Target, the TnpV protein of Emergencia sp. 1XD21-10: MNKRKISGERRKRMDLQKEEISYRKMGNVYLPEFQEDSEELIMEETVGKYGMMRARFLYEEKGATYSSMNLQGTLLPHLKEVNQTAEEMREMLIQKRVEALGLSEEMKNENPIKWVSSMQQITMEVENAIERELITI

Starting binder, a nanobody (VHH): QVQLQESGGGLVQPGGSLRLSCAASGDISKIDLMGWYRQSPGKQRELVATILNSGRANHVYSVKGRFTISRENAKNAWYLQMNSLKPEDTGVYYCHAFTIDEPYSWGQGTQVTVSS

The site was mostly helical. Target M89, L93, V126 and A129 offered a nonpolar surface, bordered by acidic E81, E88 and E133 and basic K96 and R97. The nanobody met it with all three CDR loops and a few framework residues. Numbering is sequential along each chain and follows no antibody scheme.

All structures and binding effects described here were computed, and none was measured. Each round was built on and compared with the incumbent, the best design up to that point.

## Round 1: K30S

K30S, in CDR1, left the ranking essentially unchanged. Both lysine and serine hydrogen-bonded to target K96 through the binder's backbone, which probably explains why the side chain mattered little. The starting design remained the incumbent.

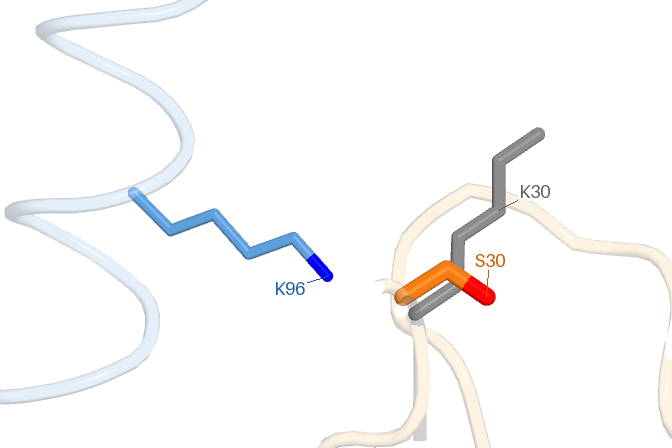
K30S beside target K96, with the old side chain in gray, the new one in orange and the target in blue. Dashes in these pictures mark polar contacts in a single prediction; a bond that most other predictions lack is treated as absent in the text.

## Round 2: S54E

With S54E in CDR2, computed binding went down sharply. Serine had hydrogen-bonded to target E88, and the variant could not be placed reliably. A longer, negative side chain would plausibly repel that glutamate.

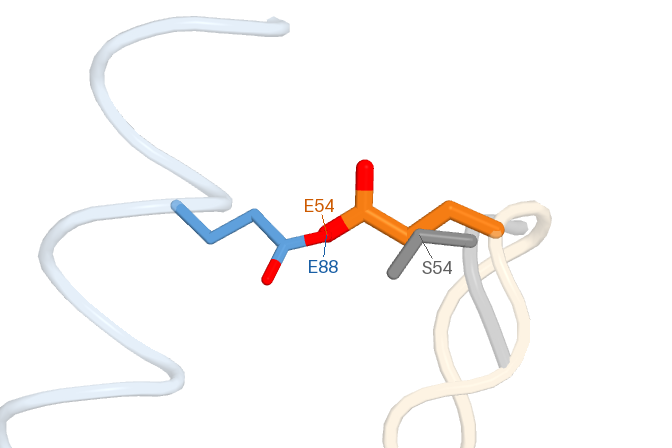
S54E near target E88, with the variant laid onto the incumbent's pose.

## Round 3: N58D/Y104F

N58D/Y104F ranked far lower. In CDR2, N58 had packed against target E81 and T85, hydrogen-bonding to T85 and the E81 backbone. In CDR3, Y104 had hydrogen-bonded to target R132. No dependable pose emerged for the variant. Aspartate lacks asparagine's donor group and phenylalanine lacks tyrosine's hydroxyl, so either change could have contributed.

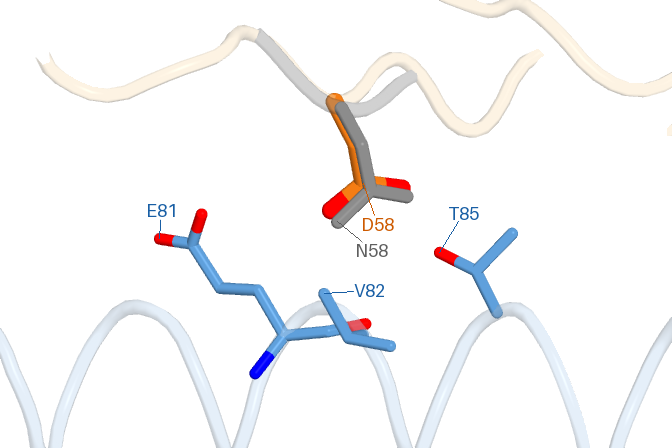
N58D overlaid on the incumbent's pose, with target E81, V82 and T85.

## Round 4: I100L

The CDR3 change I100L was predicted to impair binding. Isoleucine had rested against target L93, K96, R97 and V126, whereas leucine kept only R97. Binder N58 also lost its hydrogen bonds and its packing against target T85. Since the two side chains are isomers, the position of the branch seemed to govern the fit.

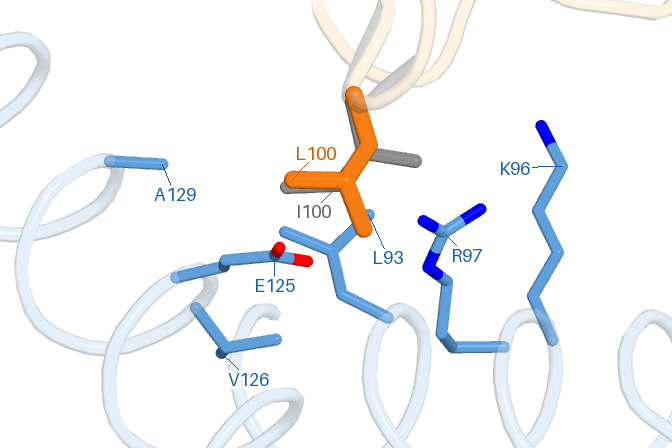
I100L among target L93, K96, R97 and V126.

## Round 5: L33D/R56Y

Computed binding fell steeply for L33D/R56Y. L33 in CDR1 had touched target M89, while R56 in CDR2 had lain along target Q84, T85 and E88, with a hydrogen bond to Q84 and a salt bridge to E88. The variant's placement was uncertain. Putting a charge beside methionine and removing the salt bridge were both plausible costs, which this round could not separate.

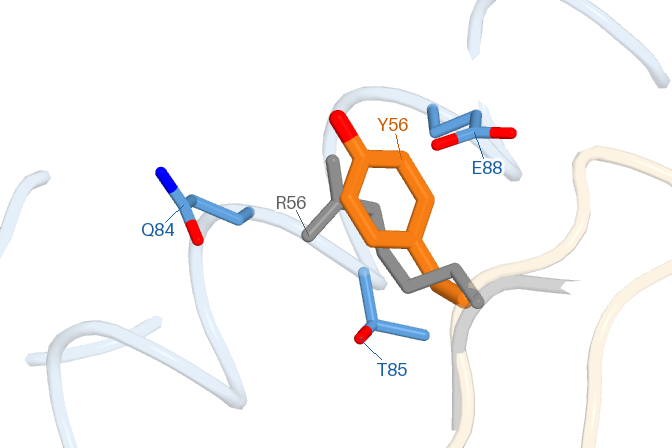
R56Y superimposed on the incumbent's pose, beside target Q84, T85 and E88.

## Round 6: D32W

D32W, in CDR1, ranked far below the incumbent. Aspartate had contacted target L93 and K96, forming a salt bridge with the lysine. The variant gave no trustworthy complex. Tryptophan cannot pair charges, and its bulk may have added a penalty.

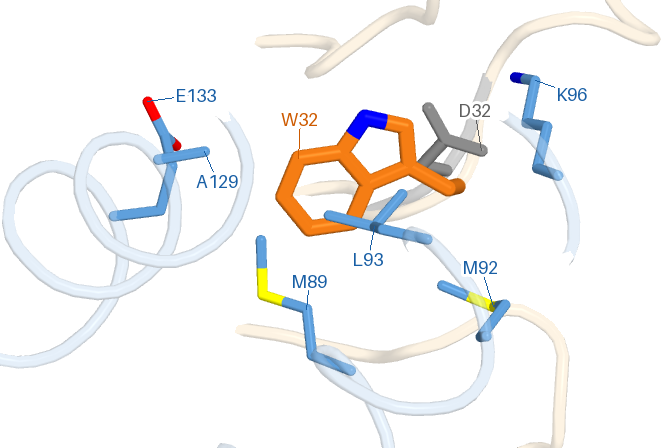
D32W laid onto the incumbent's pose, near target M89, M92, L93 and K96.

## Round 7: F98V

F98V in CDR3 was predicted to impair binding severely. The phenyl ring had spanned target M89, A129 and E133. Valine yielded no reliable pose and was probably too short to cover that surface.

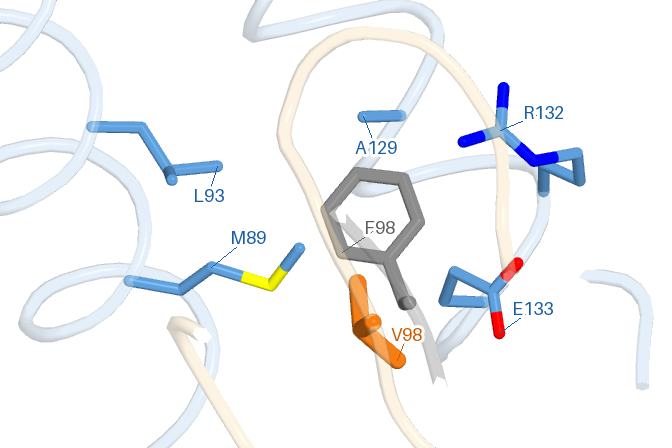
F98V with target M89, L93, A129, R132 and E133.

## Round 8: D32V

D32V sent computed binding far down and left the pose unresolved. Compact valine fared like bulky tryptophan, so losing aspartate's salt bridge to target K96 was a likelier common cause than size.

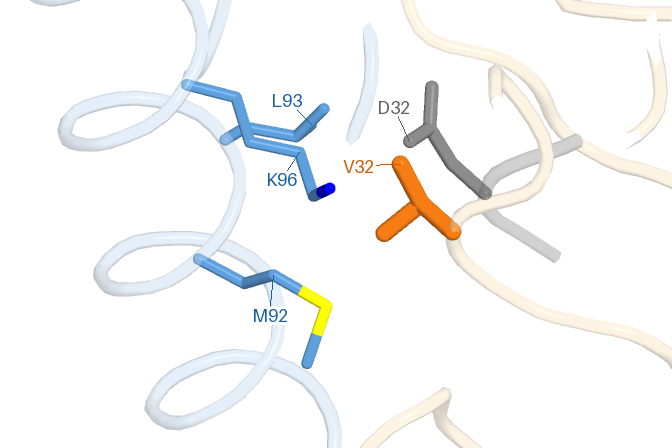
D32V next to target M92, L93 and K96.

## Round 9: R56K

R56K ranked much lower, and the starting design stayed the incumbent. Lysine kept the positive charge, yet no convincing complex formed in the model. Arginine's reach and broad guanidinium group may have suited target Q84, T85 and E88 in a way that charge alone could not.

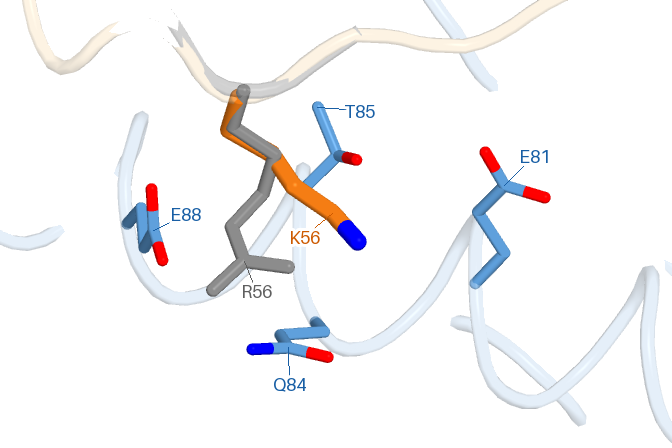
R56K facing target E81, Q84, T85 and E88.

## Round 10: K30S/T99S

K30S/T99S ranked higher and became the incumbent. S30 kept the backbone hydrogen bond to target K96. In CDR3, T99 had made no consistent contact, and S99 only grazed that lysine. Binder D101 gained a salt bridge to target K96, while binder R56 lost its hydrogen bond to target Q84. Because K30S alone had been neutral, T99S was the likelier contributor, perhaps by letting the loop reposition D101, though it was never tried alone.

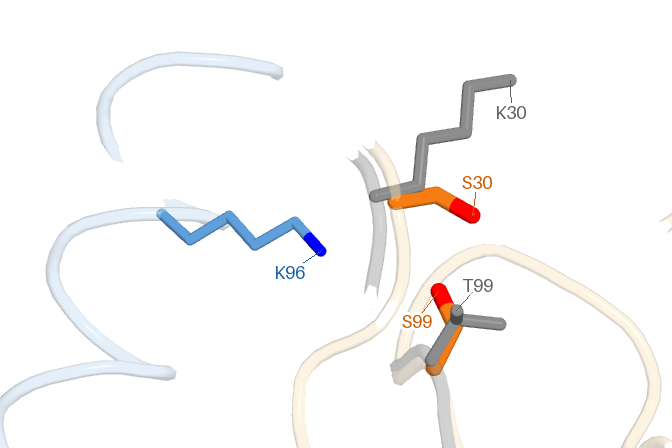
K30S/T99S around target K96.

## Round 11: L33M

Computed binding held about level with L33M, which was not kept. Leucine had packed against target M89, whereas methionine reached target E133 and L134, and binder F98 picked up target L93. The exchange of contacts appeared roughly even.

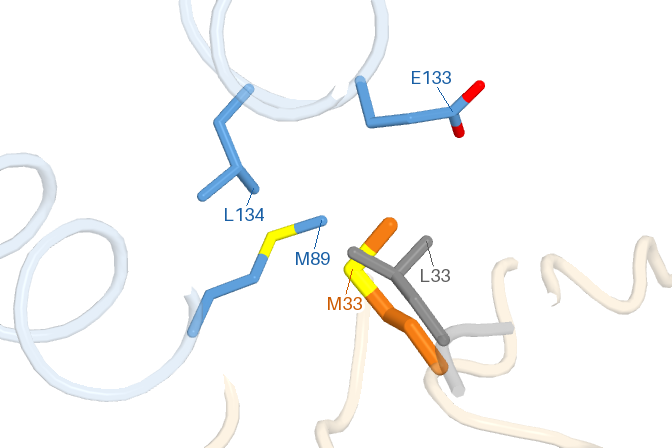
L33M with target M89, E133 and L134.

## Round 12: L52R/N58S

The CDR2 pair L52R/N58S was predicted to impair binding greatly. L52 had sat against target T85, E88 and M89, and N58 had packed against and hydrogen-bonded to T85. The variant could not be positioned with confidence. Arginine may have fitted poorly in leucine's place, or serine may have fallen short of the threonine.

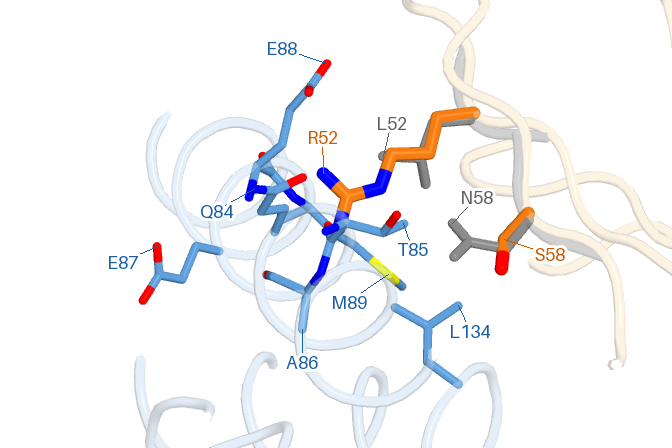
L52R/N58S overlaid on the incumbent's pose, near target T85, E88 and M89.

## Round 13: R56S

With R56S, computed binding went down. Arginine had packed against target T85 and E88 and formed a salt bridge with E88, which serine scarcely reached. This again suggested a preference for arginine's combination of shape and charge. The contacts did not explain why serine cost less than lysine, which had been tried on a different incumbent.

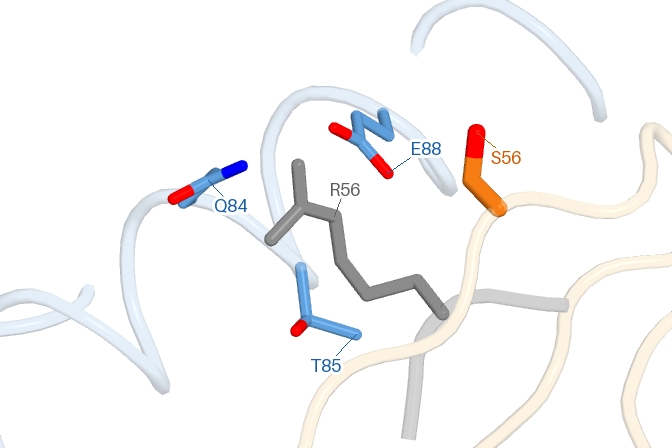
R56S beside target Q84, T85 and E88.

## Round 14: Y104S

Y104S was predicted to improve binding and was carried forward. Tyrosine's hydrogen bond to target R132 gave way to a faint contact between serine and target E133, and binder H96 lost its hydrogen bond to E133. These losses did not account for the gain, but the bond to R132 was evidently dispensable.

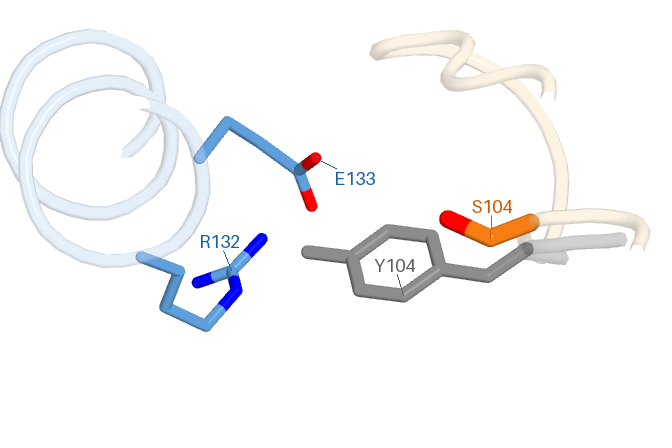
Y104S near target R132 and E133.

## Round 15: D32K/S99D

D32K/S99D ranked far lower. K32 still packed against target L93 and K96 and added M92, but the salt bridge from position 32 was gone. D99 formed its own with target K96, which S99 had only brushed. Binder S30 lost its backbone hydrogen bond, while binder L52 and F98 gained packing against target M92 and L93, respectively. The new contacts did not compensate. Both changes could have mattered, although the result fitted the earlier evidence for an acid at position 32.

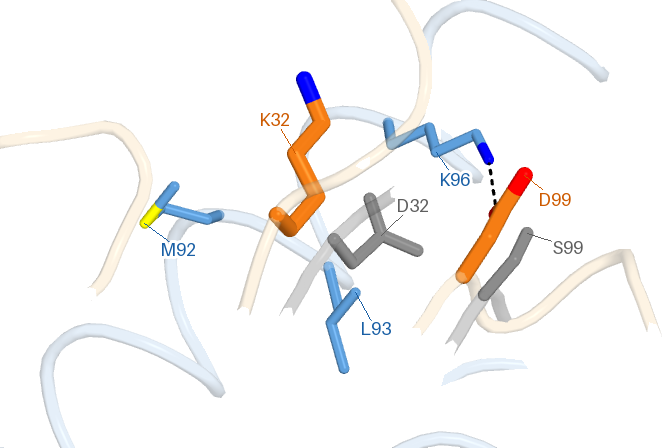
D32K/S99D with target M92, L93 and K96.

## Round 16: P103G

Computed binding went up with P103G in CDR3, making it the incumbent. Neither proline nor glycine contacted the target steadily, but binder H96 regained its hydrogen bond to target E133, and binder S104 formed one too. Glycine's flexibility may have let the loop settle around that glutamate.

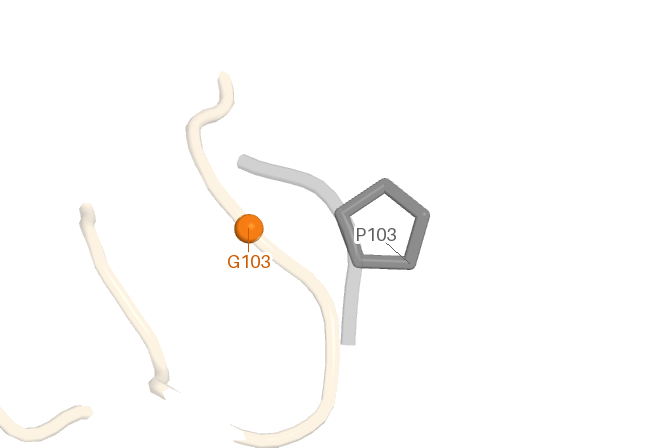
P103G, with no target residue close enough to be drawn.

## The resulting design

The best design overall carried K30S/T99S/P103G/Y104S and ranked far higher than the start, with a confidently predicted interface.

Its sequence: QVQLQESGGGLVQPGGSLRLSCAASGDISSIDLMGWYRQSPGKQRELVATILNSGRANHVYSVKGRFTISRENAKNAWYLQMNSLKPEDTGVYYCHAFSIDEGSSWGQGTQVTVSS

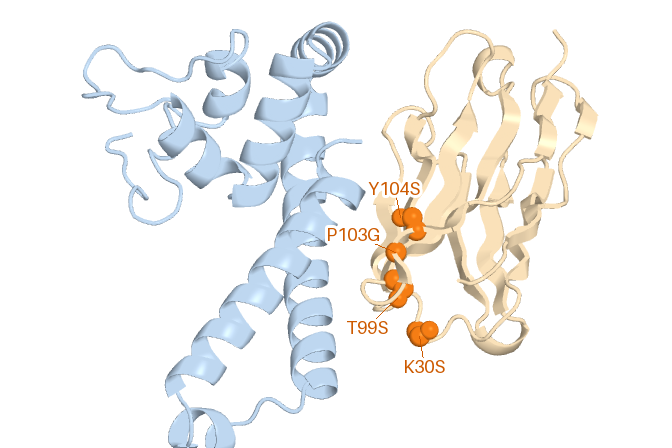
The whole final complex, with the target in pale blue, the binder in pale orange and side chains that differ from the start as orange spheres.

The predictions favored nonpolar packing flanked by matched charges. Binder F98 covered target M89 and A129, and binder I100 fitted against target L93, R97 and V126. The aromatic ring outranked valine at the first position, and isoleucine outranked leucine at the second. Binder L52 also packed against target M89, though it was never changed alone.

Around these, the models preferred aspartate at binder position 32 for target K96, and serine at 54 and arginine at 56 for target E88. In the final complex, binder D101 paired with target K96 and R97, and framework K64 with target E81. Binder N58 hydrogen-bonded to target T85, as did binder H96 and S104 to target E133.

Predicted gains accompanied smaller CDR3 residues at 99, 103 and 104, beside the main contacts. The changes to avoid were removing the acid at 32, adding one at 54, replacing arginine at 56 even with lysine, and shrinking or reshaping the nonpolar side chains at 98 and 100.